User: The target is a response regulator from the Rhizobium/Agrobacterium group, perhaps only one domain of it. Response regulators are bacterial signalling proteins. The binder is a nanobody, numbered sequentially along its chain rather than by an antibody scheme.

Target sequence: MEKLRILLAEDEPLISIFFAELLVEMGYEVCAIEVTEDAAVEAATRLKPDLLIVDRHLKQGSGIVAVARILKEGPVSYIFMTGDRLVREEVPANAIILQKPFLDADVDQAIHAAMQAAGRPF
Starting nanobody: QVQLVESGGGLVQVGGSLRLSCVVSGSSLNALSIGWYRQAPGKRREMVADILSSGYAIYAGSVKGRFTISRDNAKKTSYLQMNNVKPEDTGVYYCRLLDGGLYWGQGTQVTVSS

Co-folded model of the target and the binder:
Amino acid sequence: MEKLRILLAEDEPLISIFFAELLVEMGYEVCAIEVTEDAAVEAATRLKPDLLIVDRHLKQGSGIVAVARILKEGPVSYIFMTGDRLVREEVPANAIILQKPFLDADVDQAIHAAMQAAGRPF
Amino acid sequence: QVQLVESGGGLVQVGGSLRLSCVVSGSSLNALSIGWYRQAPGKRREMVADILSSGYAIYAGSVKGRFTISRDNAKKTSYLQMNNVKPEDTGVYYCRLLDGGLYWGQGTQVTVSS
Repeated sequence: MEKLRILLAEDEPLISIFFAELLVEMGYEVCAIEVTEDAAVEAATRLKPDLLIVDRHLKQGSGIVAVARILKEGPVSYIFMTGDRLVREEVPANAIILQKPFLDADVDQAIHAAMQAAGRPF
Repeated sequence: QVQLVESGGGLVQVGGSLRLSCVVSGSSLNALSIGWYRQAPGKRREMVADILSSGYAIYAGSVKGRFTISRDNAKKTSYLQMNNVKPEDTGVYYCRLLDGGLYWGQGTQVTVSS
């Protein structure tokens, strides 16, 4: 069985480590952890992940812009994370949002929704 | 096959220093994250420090300013420099590798004596 390969972009290292460990325990593979917009785009181009989980804010840039740049090179499923009130105008209308703090079940539901919207089963 | 071997534990006096090492085999030290955790008797394992492949290091509040995590990619080794140790630093210290999967070492005992 092939594990879903996830690129995680998060500029808060404690959050990124916690979340990556959670994803691995849930049976997913984390293939990259990046903290900047440019690094996330470079890693996605090189590694071609199945799913992007990206914080709205990154250390030197925006997760929203990172996803937009990655999508120009081909379709990929994605989830935005946010700790603040969501501003829907900043993201596609049907984008999957994972609001911090979240439960394990919220993470799993978001992943399934993101993959179903892209038409990519696990 | 990924294996982690910790070393450098032992007895150290309050206020002293100790350096722990974690040697990784079967994977490169370009892993996503390598970290140090500790477990005191009767307590849950807790994060002490972690370092991402990007070089970003994080620390638990209780060790910030006293401990330093680093890594040497050529030696496939992570180090935890423990300075100004306190009795509450006593415990088994585990190395943890995040490299697509999650791997743990067997641990090394650190005992802080007054």

What does the site look like, and how far can the answers be trusted?

Reply: The site is mostly greasy with charged edges. The target's helices offer Pro13, Leu14, Ser16, Ile17, Ala20, Glu21 and Val24, its strands Ala32, Ile33 and Glu34, and its loops Tyr28 to Cys31, Val35 and Lys59. On the starting binder, Leu32 in CDR1 covers target Val30 to Ile33, CDR2 lies over Pro13, Leu14, Ile17 and Val35, and Arg96 in CDR3 forms a salt bridge with target Glu21. Every structure and every outcome here is computed, not measured in a laboratory.

User: Take Y56D + L102F, one swap in CDR2 and one in CDR3. What happens?

Reply: The pair is predicted to be very helpful, so both swaps stay. Binder Tyr56 rests on the target's Pro13 and Val35; Asp56 instead forms a salt bridge with target Lys59. Leu102 touches only Glu21, while Phe102 reaches Ala20, Glu21 and Val24. A plausible reason is that opposite charge suits Lys59 and a broad ring suits the greasy helix, but the design doesn't separate the two swaps.

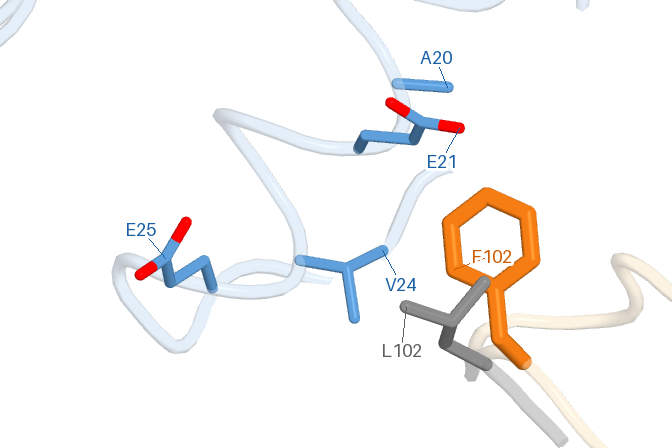
L102F, with the old side chain in gray, the new one in orange and the target's Ala20, Glu21, Val24 and Glu25 in blue. These views use one predicted model apiece and draw its polar contacts as dashes; some don't hold up in repeat predictions, and the text doesn't count them.

User: Now D50T + S54A, both in CDR2, on that incumbent. Better or worse?

Reply: Much worse, by prediction, and the incumbent stands. There, binder Asp50 lies against target Ile17 and Ser54 against Val35. With both changed, the model settles on no reliable placement, so the new contacts can't be read. The loss belongs to the pair, and its cause stays open.

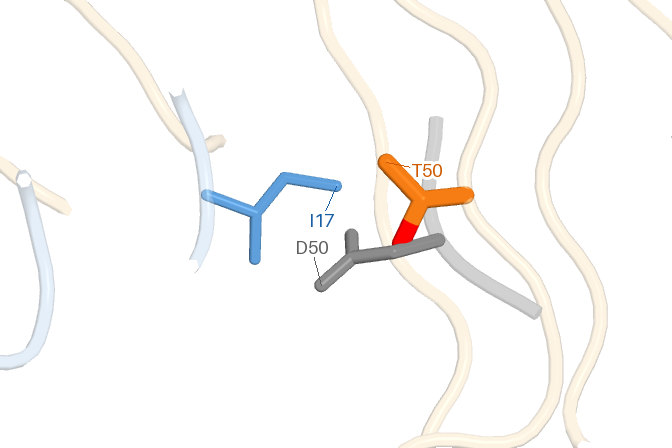
D50T beside the target's Ile17.

User: What about D56Y + F102M, which puts tyrosine back at 56 and tries methionine at 102?

Reply: This design is predicted to bind worse, and it is dropped. Tyr56 regains target Pro13 but gives up the salt bridge with Lys59. Met102 keeps Glu21 and Val24, adds Glu25 and loses Ala20. Binder Tyr37 gains a hydrogen bond to Glu21, yet Leu52 and Ser54 lose contacts nearby. Losing the charge pair probably matters, though the share of each swap is unknown.

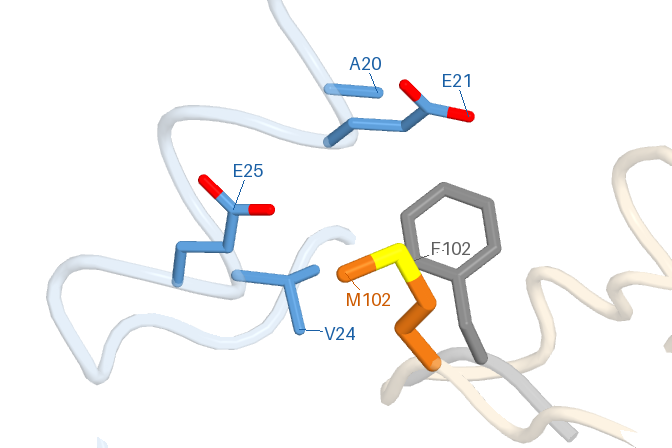
F102M near the target's Ala20, Glu21, Val24 and Glu25.

User: And L32V + I58F, a smaller side chain in CDR1 with a larger one in CDR2?

Reply: The modelled interface deteriorates, so neither swap is kept. Val32 still touches the target's Cys31, Ala32 and Ile33 but no longer Val30, as might be expected of a shorter side chain. Phe58 keeps Pro13 and loses Leu14, while the unchanged Leu52 drops Pro13 and Ile17. Which swap does the damage can't be told.

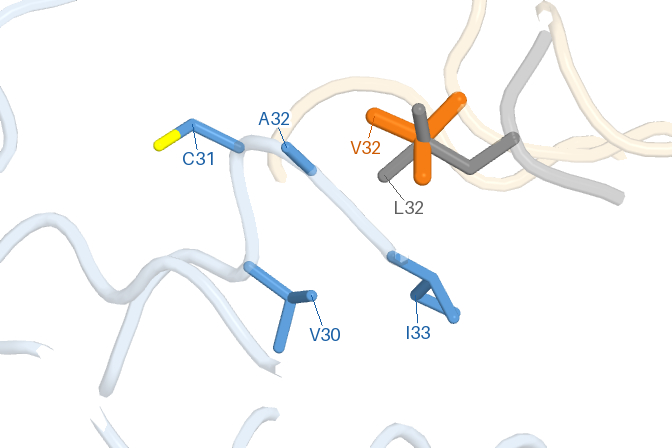
L32V beside the target's Val30, Cys31, Ala32 and Ile33.

User: Consider I58Y + R96M, then. One is in CDR2, the other in CDR3.

Reply: A large loss is predicted, and the incumbent remains. In it, Ile58 sits on target Pro13 and Leu14, and Arg96 pairs with Glu21. The changed design has no dependable pose to compare. Methionine carries no charge to answer Glu21, which is a likely part of the problem, but tyrosine at 58 may contribute too.

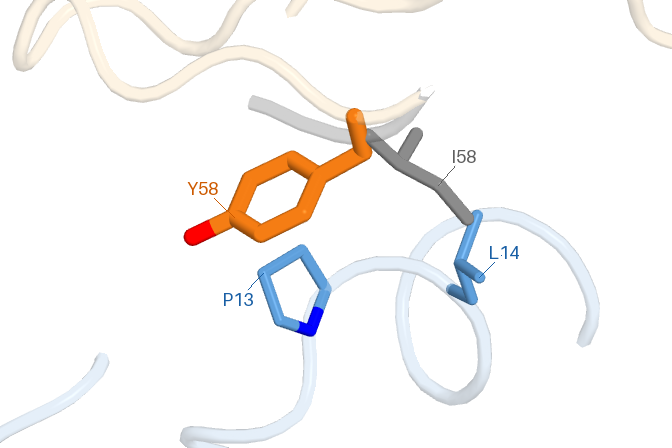
I58Y at the target's Pro13 and Leu14.

User: Does D56R alone work, with the charge at 56 reversed?

Reply: It is predicted to be harmful, and Asp56 stays. Arg56 does find contacts: its side chain hydrogen-bonds to the backbone of target Asp11 and lies on Pro13. But the salt bridge is gone, and two positive charges, Arg56 and target Lys59, now sit close together. That repulsion is a reasonable explanation, and here a single swap carries the whole effect.

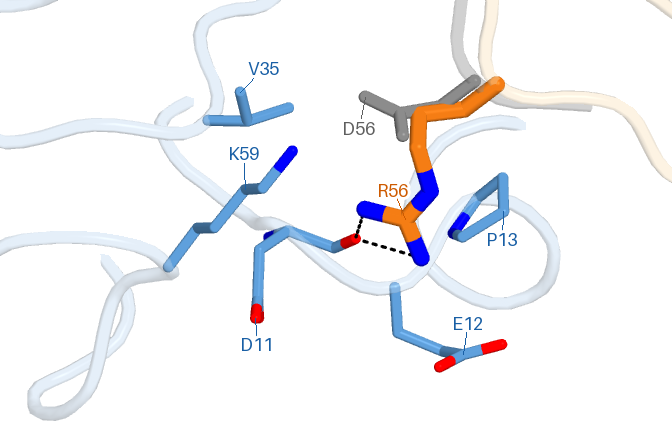
D56R among the target's Asp11, Glu12, Pro13, Val35 and Lys59.

User: Suppose L52A joins it, giving L52A + D56R?

Reply: This one is predicted to be strongly damaging, a larger loss than D56R alone on the same incumbent, and it is rejected. Leu52 in CDR2 touches the target's Pro13, Ile17 and Ile33. Alanine is much smaller, so it probably gives up greasy contact there. The model offers no trustworthy pose to confirm that.

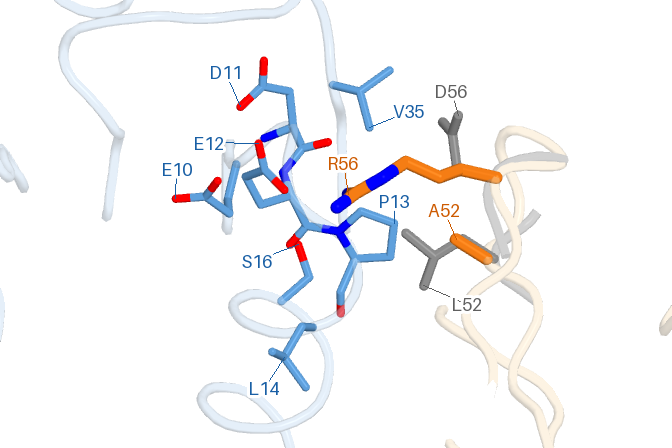
L52A + D56R laid onto the earlier design's pose, with target residues from Glu10 to Leu14, Ser16 and Val35.

User: Next, L98M + F102G, both in CDR3.

Reply: Predicted binding falls a long way, and both swaps are discarded. Leu98 only grazes the target's Ala20, Val24 and Ile33, whereas Phe102 lies firmly on Ala20, Glu21 and Val24. Glycine has no side chain to replace that ring, which probably hurts. Still, the pose is uncertain and the pair isn't separated.

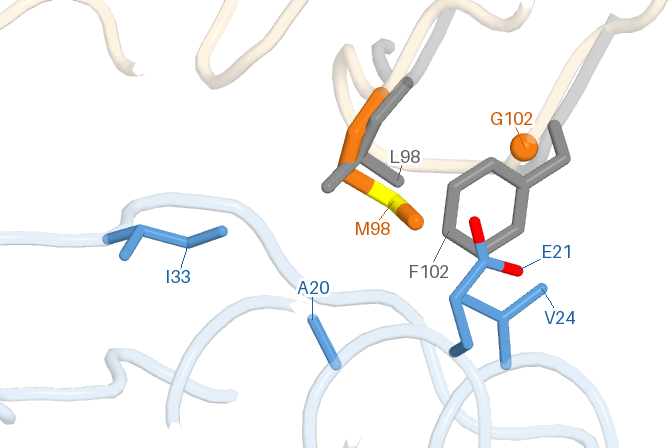
L98M + F102G near the target's Ala20, Glu21, Val24 and Ile33.

User: Is L32M, a greasy swap of similar size in CDR1, any different?

Reply: It is predicted to bind worse, so Leu32 stays. Met32 touches the same four target residues, Val30 to Ile33, as leucine does. The only recorded loss is Leu52's contact with target Ile33. That is thin evidence, and the contacts don't really explain the result.

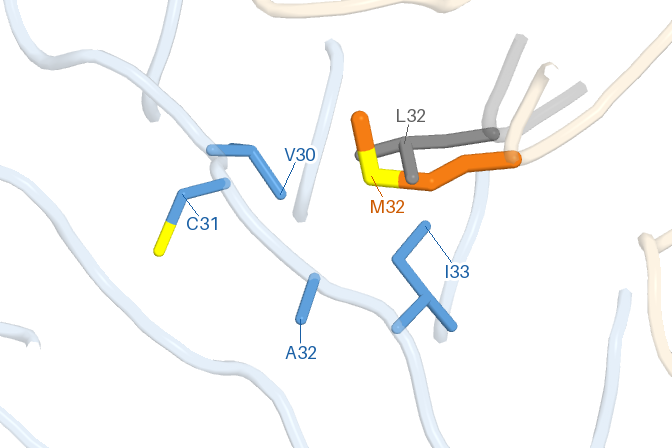
L32M against the target's Val30, Cys31, Ala32 and Ile33.

User: Then try L32P at the same spot.

Reply: A large gain is predicted, and Pro32 joins Asp56 and Phe102 in the incumbent. Proline touches target Cys31, Ala32 and Ile33 but not Val30, which binder Leu98 now covers instead. The contact is passed along rather than plainly increased, so the list alone doesn't account for so big a change.

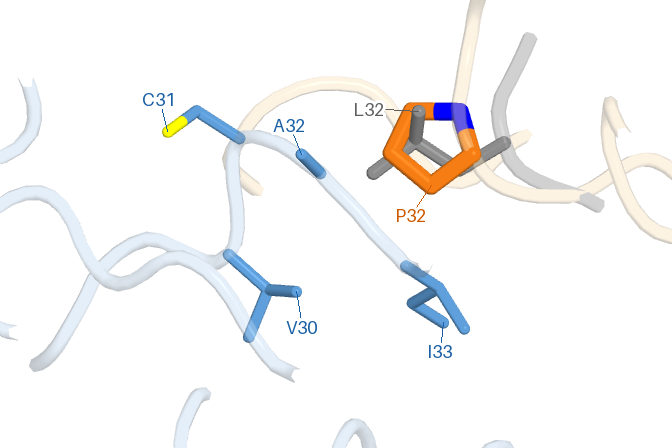
L32P beside the target's Val30, Cys31, Ala32 and Ile33.

User: With proline in place, what do S33A + G101T do, in CDR1 and CDR3?

Reply: The modelled interface improves, and both swaps are carried forward. Contacts hardly move: residue 33 grazes target Ile17 before and after, and residue 101 does the same with Val24. Alanine is less polar than serine, and threonine brings a side chain that glycine lacks, so each may suit its greasy neighbour a little better. Neither is tested alone.

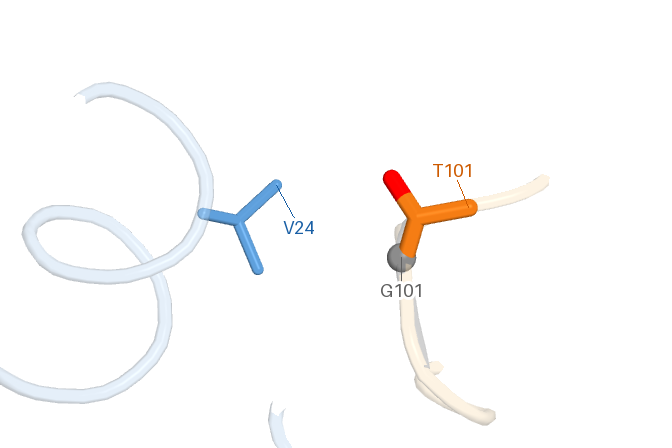
G101T at the target's Val24.

User: Now I58M, by itself in CDR2?

Reply: It is predicted to be harmless, with no real change, so the incumbent keeps isoleucine. Met58 holds target Pro13 and Leu14 and also reaches Ile17. The extra contact brings no visible benefit, but a flexible greasy side chain is evidently accepted here by the model.

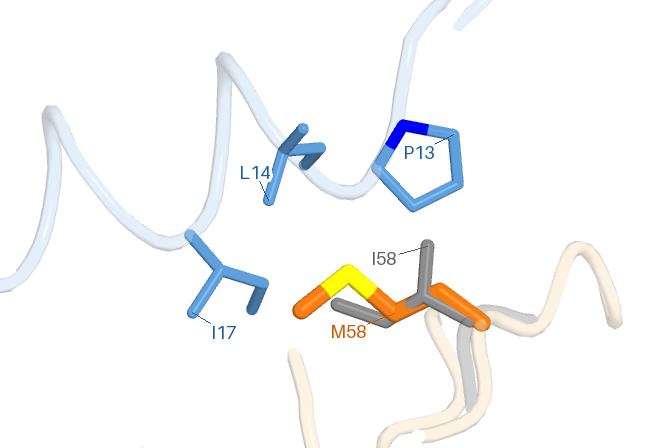
I58M over the target's Pro13, Leu14 and Ile17.

User: How about D50F + I58V, again within CDR2?

Reply: It is predicted to be severely harmful, and it goes no further. Oddly, both new side chains keep their predecessors' contacts: Phe50 with target Ile17, Val58 with Pro13 and Leu14. The losses lie elsewhere, as Ser54 leaves Val35 and Arg96 no longer lies against Glu21. Tyr37 gains a hydrogen bond to Glu21. These shifts don't show which swap is to blame.

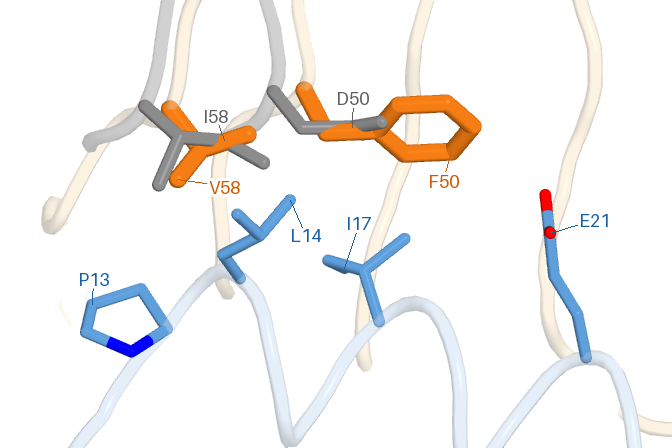
D50F + I58V near the target's Pro13, Leu14, Ile17 and Glu21.

User: D50E + G100S keeps the negative charge at 50 and adds a small side chain in CDR3. Outcome?

Reply: Far worse, the model predicts, and the incumbent holds. Asp50 touches target Ile17, and Gly100 shares a backbone-to-backbone hydrogen bond with target Val30. Glutamate is longer than aspartate, and serine is bulkier than glycine, so either could disturb a close fit. Without a reliable pose, that remains a guess.

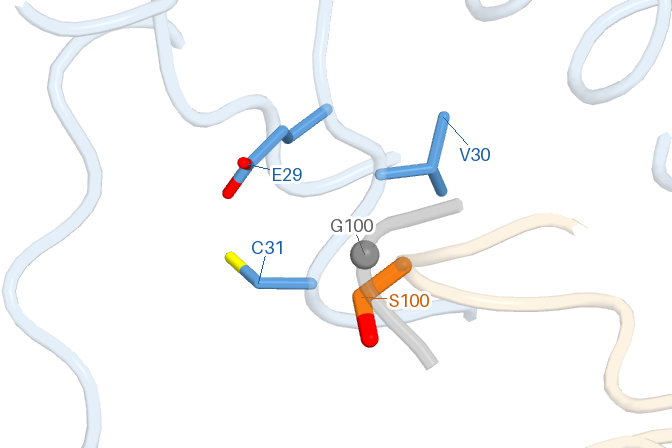
G100S laid onto the earlier design's pose, near the target's Glu29, Val30 and Cys31.

User: R96N, on its own?

Reply: It is predicted to be highly damaging, so Arg96 stays. Arginine both lies against target Glu21 and forms a salt bridge with it; Asn96 keeps no steady contact with the target. Tyr37 picks up a hydrogen bond to Glu21, which evidently doesn't compensate. The lost positive charge is the likely reason, and no second swap clouds the reading.

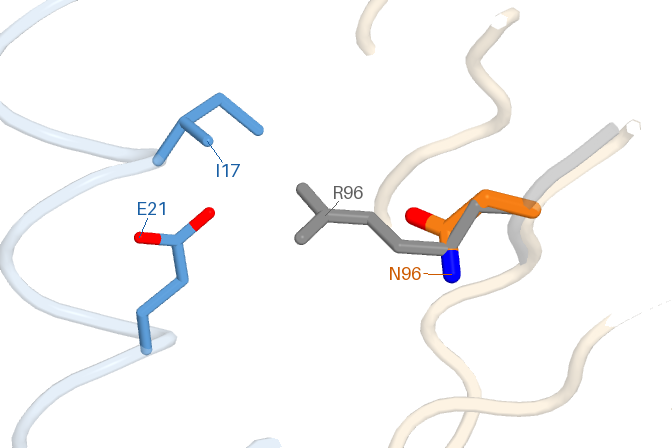
R96N beside the target's Ile17 and Glu21.

User: And S53N in CDR2?

Reply: It is predicted to be tolerated, neither better nor worse in any clear way, and the incumbent is unchanged. Ser53 grazes the target's Ile33 and Glu34; Asn53 grazes only Glu34. With so little contact on either side, a small effect is unsurprising.

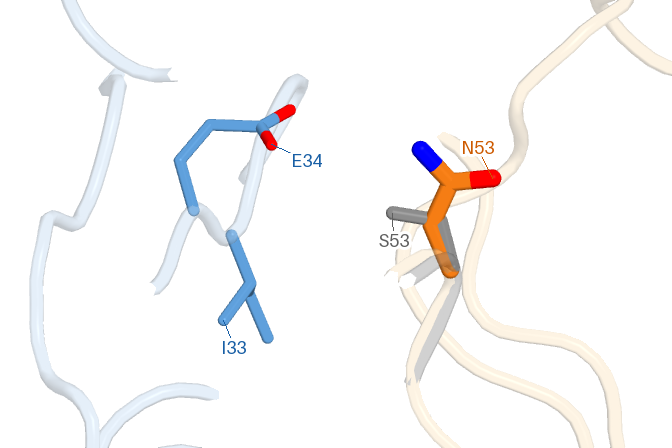
S53N near the target's Ile33 and Glu34.

User: Which design stands at the end?

Reply: The one carrying L32P + S33A + Y56D + G101T + L102F, which is predicted to bind far better than the start.

Final design: QVQLVESGGGLVQVGGSLRLSCVVSGSSLNAPAIGWYRQAPGKRREMVADILSSGDAIYAGSVKGRFTISRDNAKKTSYLQMNNVKPEDTGVYYCRLLDGTFYWGQGTQVTVSS

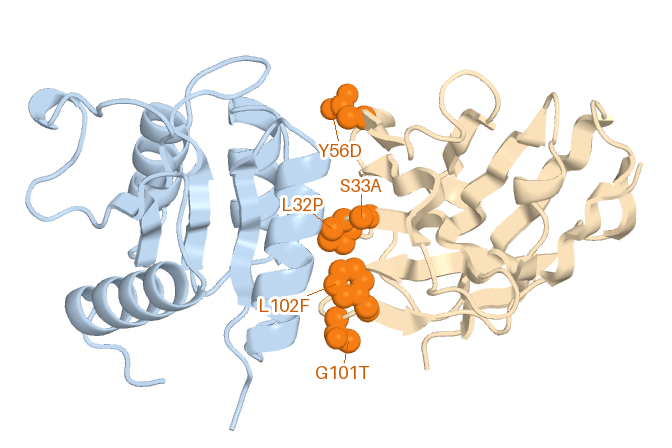
The whole final complex, target in pale blue and binder in pale orange, with the side chains that differ from the start as orange spheres.

User: So what does this target want from a binder?

Reply: The predictions favor charges matched to the target's edges around a greasy middle. The clearest lesson is Arg96 facing target Glu21: losing it alone is very costly. At 56, an acid facing Lys59 is favored; arginine is worse there, and tyrosine is worse when paired with F102M.

For the middle, the predictions favor Leu52 over target Pro13, Ile17 and Ile33, since adding L52A deepens the loss from D56R. At 58, isoleucine and methionine do equally well over Pro13 and Leu14; phenylalanine, tyrosine and valine appear only in losing pairs. At 102, phenylalanine over Ala20, Glu21 and Val24 is the best seen, though its swaps never come alone. At 32, proline beats leucine, and methionine falls short of leucine, for reasons the contacts leave unclear.

Asp50 is best left alone: threonine, phenylalanine and glutamate all sit in badly losing pairs, so the caution is sound but the cause unproven. Gly100, with its backbone bond to Val30, and Ser54, against Val35, deserve similar care on weaker evidence. Position 53 looks permissive. Above all, avoid putting a positive charge near Lys59 or removing the one that meets Glu21.